Engineer: A tryptophan sits on a strand of our target, a PAS domain S-box-containing protein from Cyclobacteriaceae. The binder is an antibody Fv, numbered sequentially along each chain.

Target: MSYKTLVLTDLQQTIFWVNAGFQRMTGYAADYAIGKKPTFLQGVSTSEKVKCRIRNKLNTGNRVSEIITNYKKNGLAYDCLITIIPLFDSHQVITHYLALEREAA

Starting design: VH: EVQLQQSGPELVKPGASVKISCKASGYTFTSHYINWVKQSHGKSLEWIGDINPAKGRTSYNQKFKARATLTVDKSSSTAYMELRSLTSEDSAVYYCVKSLVKNPYLTGFDVWGTGTTVTVSS VL: DIVMTQSPASLAVSLGQRATISCRASKSVSYQDVDNYHWYQQKPGQPPKLLIYLADFLDSGVPVRFSGSGSGTDFTLNIHPVEEEDVATYYCQHSSLGRVTFGSGTKLEIK

Predicted structure:
């Protein structure tokens, strides 16, 4: 299944850019999200174990795929299928993370 | 609004050099790569290279590496491309182009400069 | 080196019909299953404009009658329905480590 939402972050997972699909999926505008960590999407049902697995994989320089429960601007929970890919410069240094996301069916 | 304003047309003789400027506005200059692209005869597009404005790091297409130099001036948010030892084959429109990340990971060239026509007269 | 073969070189399509433009890379280069292929539109006297990035994502403000598809070495731009404002030259682009390659272009005209 193709992803509809892209999120680009720095190494601290601060949102640098999002595509148009982000607002359609989450309800949040790009100008609200840019400069924030994605914690504004989390809520009571967001799994700490899933967040930990994501963090551990990214810290080792590896891609990760998970389903994580997030919350839209209107407060509705949704399951997010997320794949996060580290982006490297020409010197093999990670500079950004690219998240490919969609709402799970 | 993000804009890349380029310097005006250049008419030069073979063997000379040209230095094209690209003034960026509407975004944080050091947060995005600047690429340079040549368009010959209104058709063929060729990537010349890129520069990371924060660090000044460059990458070049091997075809241009010996003759092209990419630089930035962070204080004026301006990128430059110098092309040396010009021949008639260098007559083209040259674009500066913004990209979010380094080129094998590009999300495309989202903002193109106004273009600079270089004419090398024989 | 990656050679980009773009076809056709020119295309004439009736208003309201489908235009299909193809791009083939000489070898498959994906970064972690991400296809670094992009499509651009260029009207005379203007710089190129990004239409589609990463094979099938529409750039902001691009009409939904434009769509991209493909994977590996074969990529397609579709325009349906074709409108008068779509008269332009279209370019595919591939990015790989240390190299950006453009197709030779396809000129779209209205019959």
């Amino acid at each position: 299944m193709s992803y509809k939402t892209l999120v680009l972050t720095d190494l601290q997972q601060t949102i640098f850019w999002v595509n148009a699909g982000f607002q359609r999926m989450t309800g949040y505008a790009a100008d609200y999200a840019i400069g924030k960590k994605p914690t504004f999407l989390q809520g009571v049902s967001t799994s700490e174990k899933v967040k930990c697995r994501i963090r551990n994989k990214l810290n080792t320089g590896n891609r990760v795929s998970e389903i994580i429960t997030n919350y839209k601007k209107n407060g509705l929970a949704y399951d997010c299928l997320i794949t996060i890919i580290p982006l490297f410069d020409s010197h093999q240094v990670i500079t950004h993370y690219l998240a490919l996301e969609r709402e799970a069916a | 609004e993000v804009q890349l304003q380029q310097s005006g047309p250049e008419l030069v003789k073979p063997g000379a050099s040209v230095k094209i400027s690209c003034k960026a506005s509407g975004y944080t200059f050091t947060s995005h790569y600047i690429n340079w692209v040549k368009q010959s005869h209104g058709k063929s597009l060729e990537w010349i290279g890129d520069i990371n404005p924060a660090k000044g790091r460059t990458s070049y297409n091997q075809k241009f590496k010996a003759r092209a130099t990419l630089t930035v001036d962070k204080s004026s948010s301006t990128a430059y491309m110098e092309l040396r030892s010009l021949t008639s084959e260098d007559s083209a429109v040259y674009y500066c182009v913004k990209s979010l990340v380094k080129n094998p990971y590009l999300t495309g060239f989202d903002v193109w400069g106004t273009g600079t026509t270089v004419t090398v007269s024989s | 080196d990656i050679v980009m073969t773009q076809s056709p070189a020119s295309l004439a399509v009736s208003l309201g019909q489908r235009a299909t433009i193809s791009c083939r890379a000489s070898k498959s280069v994906s970064y972690q299953d991400v296809d670094n292929y992009h499509w651009y539109q260029q009207k005379p006297g203007q710089p190129p404009k990004l239409l589609i990035y990463l094979a099938d994502f529409l750039d902001s403000g691009v009409p939904v009658r434009f769509s991209g598809s493909g994977s590996g070495t074969d990529f397609t731009l579709n325009i349906h329905p074709v409108e008068e404002e779509d008269v332009a030259t279209y370019y595919c682009q591939h990015s790989s480590l240390g190299r950006v390659t453009f197709g030779s272009g396809t000129k779209l005209e209205i019959k």

How do they meet?

Analyst: That tryptophan, W17, lies against VH L100 and VL Y53. VL F57 covers target Y3, K4 and L6, and VL D33 forms a salt bridge with target R63. All structures and binding changes here are computed, not measured.

Engineer: Rate the first trial, R to L at VH position 57 with F to M at VL position 57: helps, hurts, or neutral?

Analyst: It hurts predicted binding. VH R57 hydrogen-bonds to target H91 and VL F57 covers L6, but the variant cannot be placed reliably, so contacts offer no explanation.

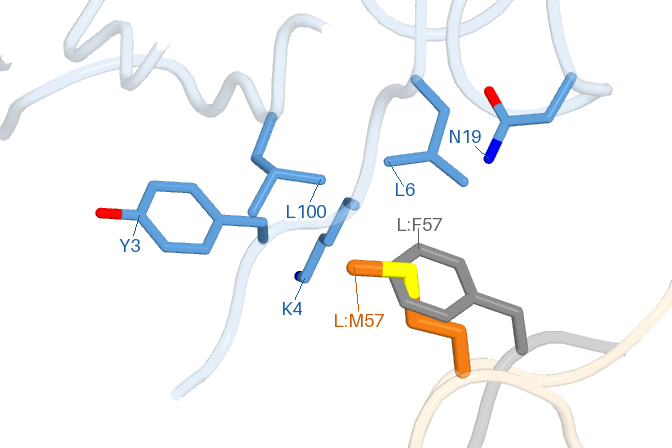
F to M at VL position 57 near target Y3, K4 and L6, with the old side chain gray, the new orange and the target blue. Each close-up shows one of several predicted models, with close polar atoms joined by dashes; the text counts only contacts that most of the models share.

Engineer: How do Y to D at position 33, K to L at 102 and G to W at 108, all in VH, affect binding strength?

Analyst: Predicted strength increases greatly, making this the baseline. Of the replacements, only L102 gains a steady contact, a backbone hydrogen bond to target T95. Neighboring VH N103 and P104 now engage target L87, F88 and D89. CDR-H3 may sit better, but no single replacement can take the credit.

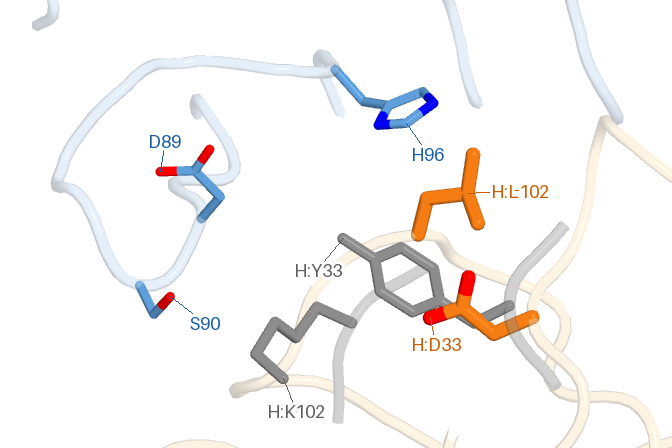
K to L at VH position 102 and Y to D at 33, with target D89, S90 and H96.

Engineer: Are H to Y at position 32, L to F at 102 and Y to N at 105, all in VH, an improvement or a regression?

Analyst: Neither; the prediction matches the baseline. Y32 gains a hydrogen bond to target F16's backbone, F102 trades the T95 bond for contact with H96, and position 105 still just grazes F88.

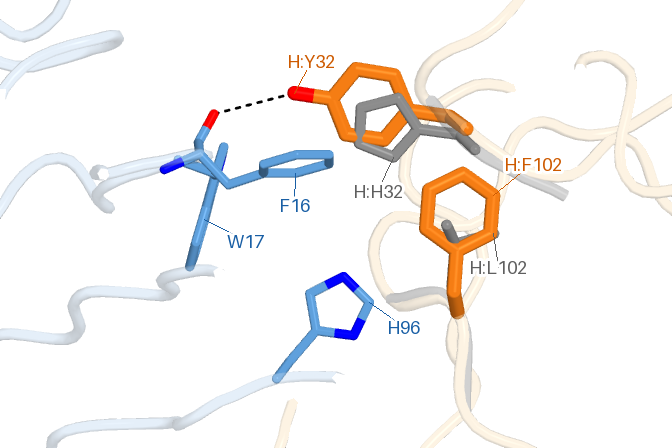
L to F at VH position 102 and H to Y at 32, with target F16, W17 and H96.

Engineer: Do Y to F at VL position 31 and D to E at VL 56 help or hurt?

Analyst: They hurt in the model. E56 reaches target M1, but F31, lacking a hydroxyl, loses the hydrogen bond to F88's backbone, and VL Q32 loses its bond to P86. Those losses in CDR-L1 are the likelier cause.

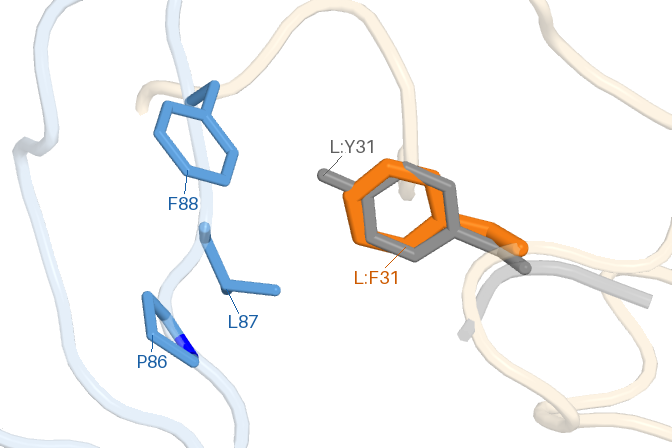
Y to F at VL position 31, with target P86, L87 and F88.

Engineer: What is the impact of L to S at VH position 102 and N to T at 103?

Analyst: Computed binding strength is essentially unaffected. S102 lets go of target T95, and T103 loses L87 but keeps the hydrogen bond to F88's backbone, which may matter more.

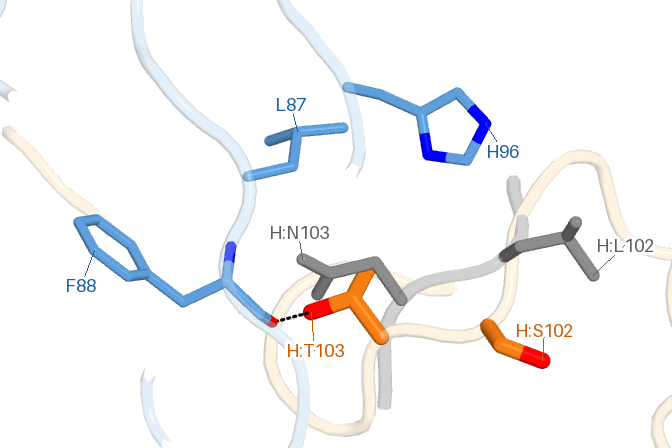
N to T at VH position 103 and L to S at 102, with target L87, F88 and H96.

Engineer: How do L to I at VH position 100 and F to W at VL 57 compare with the baseline?

Analyst: A predicted regression. I100 still meets target W17, while W57 leaves Y3 and spreads onto T5 and L100. VH N103 and VL V34 lose contacts, so the larger ring may unsettle the fit.

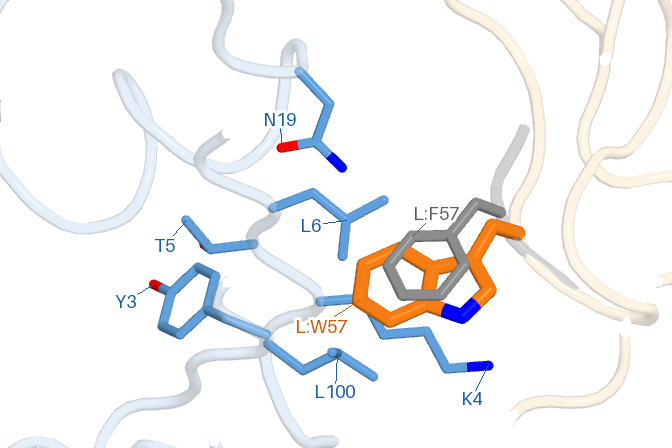
F to W at VL position 57, with target K4, T5, L6 and L100.

Engineer: How would you rate N to S at VH position 103?

Analyst: Neutral, as modelled. Serine keeps both the L87 contact and the F88 backbone bond, and VH Y105 gains a bond to target Q92. A small polar residue seems sufficient.

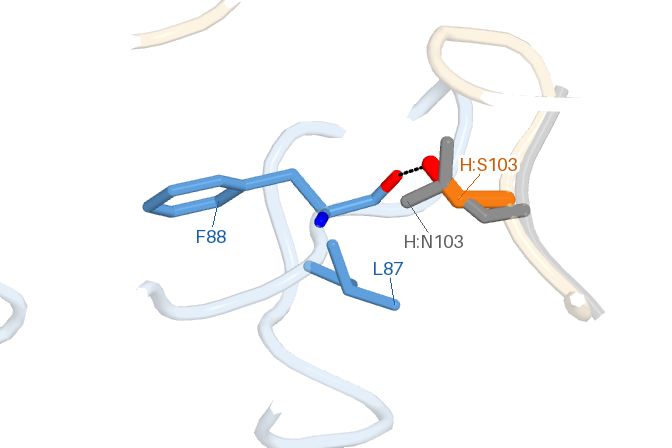
N to S at VH position 103, with target L87 and F88.

Engineer: What happens with H to F at VH position 32 and Y to F at VL 53?

Analyst: Predicted binding strength decreases. Position 32 only brushes target F16 either way. F53, in the framework, still covers L6 and W17 but cannot hydrogen-bond to N19, which points to the missing hydroxyl.

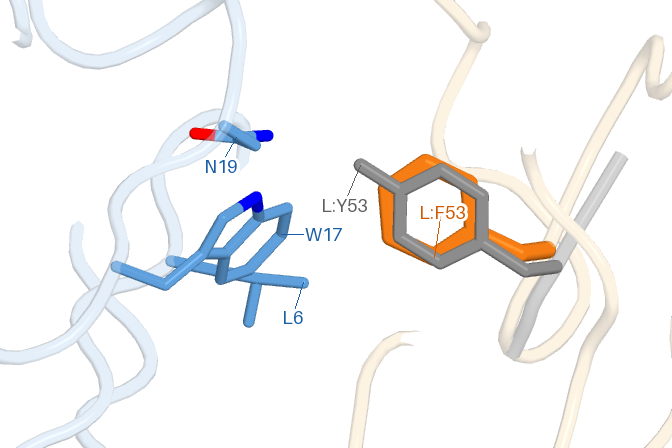
Y to F at VL position 53, with target L6, W17 and N19.

Engineer: Improvement or regression for R to S at position 57, L to F at 100 and L to Q at 102, all in VH?

Analyst: Neither; they are predicted to perform on par. Position 57 has no stable contact before or after. F100 adds target L8 to W17, while Q102 loses the T95 bond.

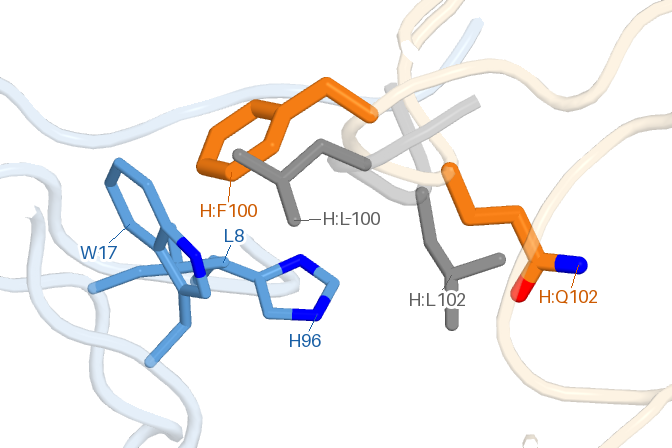
L to Q at VH position 102 and L to F at 100, with target L8, W17 and H96.

Engineer: Rate L to I at VH position 102 with D to W at VL 56.

Analyst: It hurts computed binding. I102 loses the bond to target T95, and W56, like the aspartate, finds no stable partner. Other variants lose that bond harmlessly, so the contacts leave this unexplained.

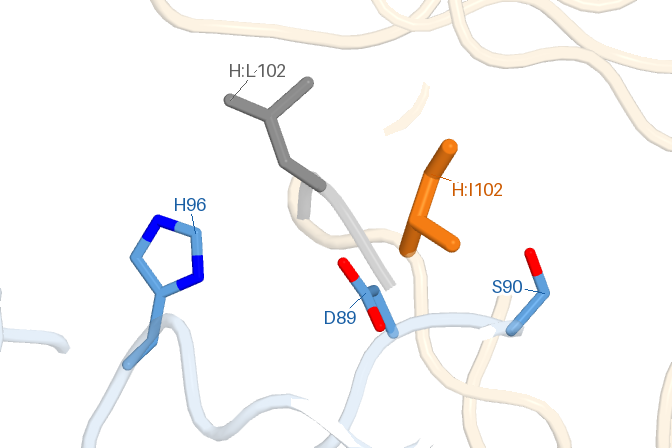
L to I at VH position 102, with target D89, S90 and H96.

Engineer: What do D to E at VL position 56 and V to S at VL 100 do?

Analyst: Predicted strength increases, and both enter the baseline. The longer glutamate hydrogen-bonds to target S2, while position 100 stays off the interface. VH L102 and W108 now meet W17, and L102 also reaches L98, though VL Y53 leaves L6. That nonpolar cover may help, but neither replacement is isolated.

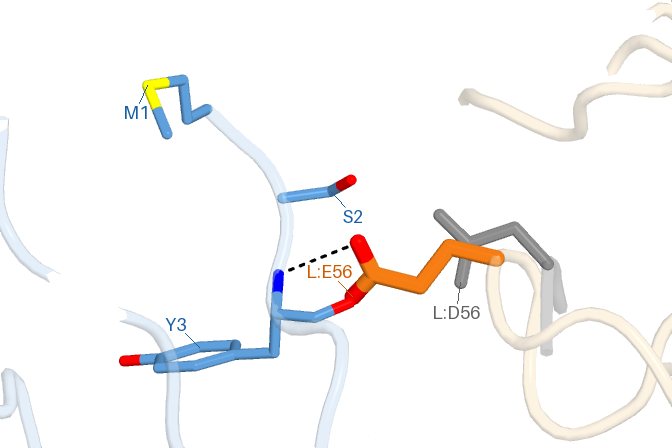
D to E at VL position 56, with target M1, S2 and Y3.

Engineer: Is L to Q at VH position 100 an improvement or a regression?

Analyst: A predicted improvement, and the new baseline. Both side chains rest against target W17, so contacts don't explain it. Perhaps an amide suits a partly exposed spot beside the ring.

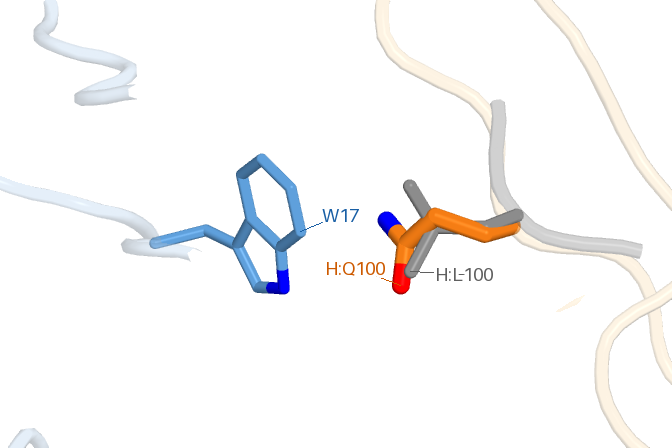
L to Q at VH position 100, with target W17.

Engineer: Do D to E at position 33, Y to L at 53 and F to V at 57, all in VL, help or hurt?

Analyst: They hurt predicted binding severely. E33 keeps the R63 salt bridge and V57 still covers target L6, but L53 loses the N19 bond. The binder shifts, pulling VH N103 and P104 off L87, F88 and D89.

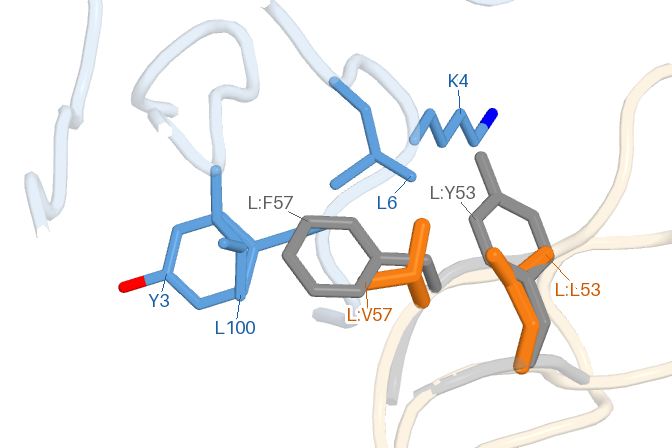
F to V at VL position 57 and Y to L at 53, with target Y3, K4, L6 and L100, the old binder overlaid on the new pose.

Engineer: What is the impact of F to I at VL position 57 alone?

Analyst: Modelled strength is about unchanged. Isoleucine keeps target L6 but gives up Y3 and K4, while VL E56 gains a bond to Y3's backbone. A ring appears optional here.

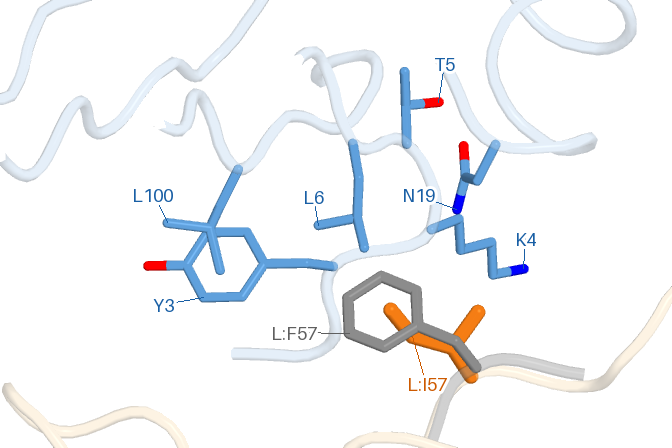
F to I at VL position 57, with target Y3, K4 and L6.

Engineer: How do Y to N at VL position 53 and F to W at VL 57 compare?

Analyst: A large predicted regression. N53 loses target N19, probably being too short. W57 leaves Y3 for T5 and L100, even bonding to T5's backbone, but the pair still falls well behind.

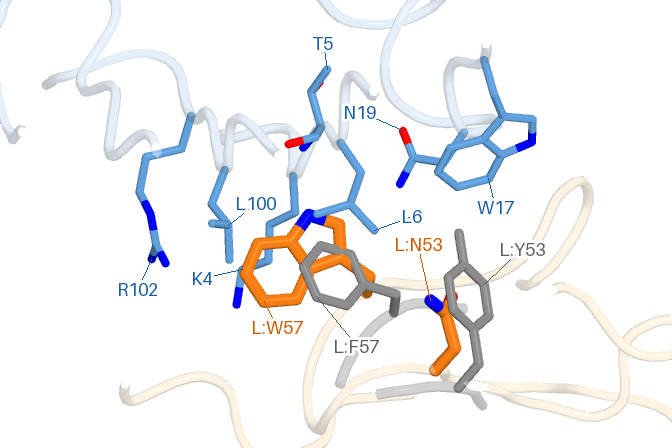
F to W at VL position 57 and Y to N at 53, with target T5, L6, W17 and N19.

Engineer: Which design is best overall, and what does this target want?

Analyst: The best carries VH D33, Q100, L102 and W108 with VL E56 and S100. It is predicted to bind far better than the start, with a confidently modelled interface.

Final design: VH: EVQLQQSGPELVKPGASVKISCKASGYTFTSHDINWVKQSHGKSLEWIGDINPAKGRTSYNQKFKARATLTVDKSSSTAYMELRSLTSEDSAVYYCVKSQVLNPYLTWFDVWGTGTTVTVSS VL: DIVMTQSPASLAVSLGQRATISCRASKSVSYQDVDNYHWYQQKPGQPPKLLIYLAEFLDSGVPVRFSGSGSGTDFTLNIHPVEEEDVATYYCQHSSLGRSTFGSGTKLEIK

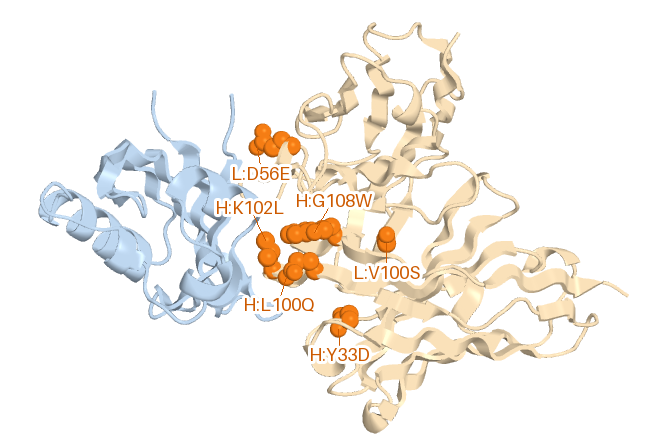
The final complex, with the target pale blue, the binder pale orange and side chains differing from the start as orange spheres.

Analyst: The predictions favor surrounding target W17 with glutamine at VH 100 and nonpolar side chains at VH 102 and 108. They favor hydrogen bonds to F88's backbone from a small polar residue at VH 103 and tyrosine at VL 31, with VH P104 against D89. The best design also keeps VL Q32 bonded to P86 and acidic VL D33 paired with R63. Tyrosine at VL 53 suits N19, and phenylalanine or isoleucine at VL 57 suits L6. They argue against replacing either tyrosine or putting tryptophan at VL 57, though each of those replacements comes only alongside others.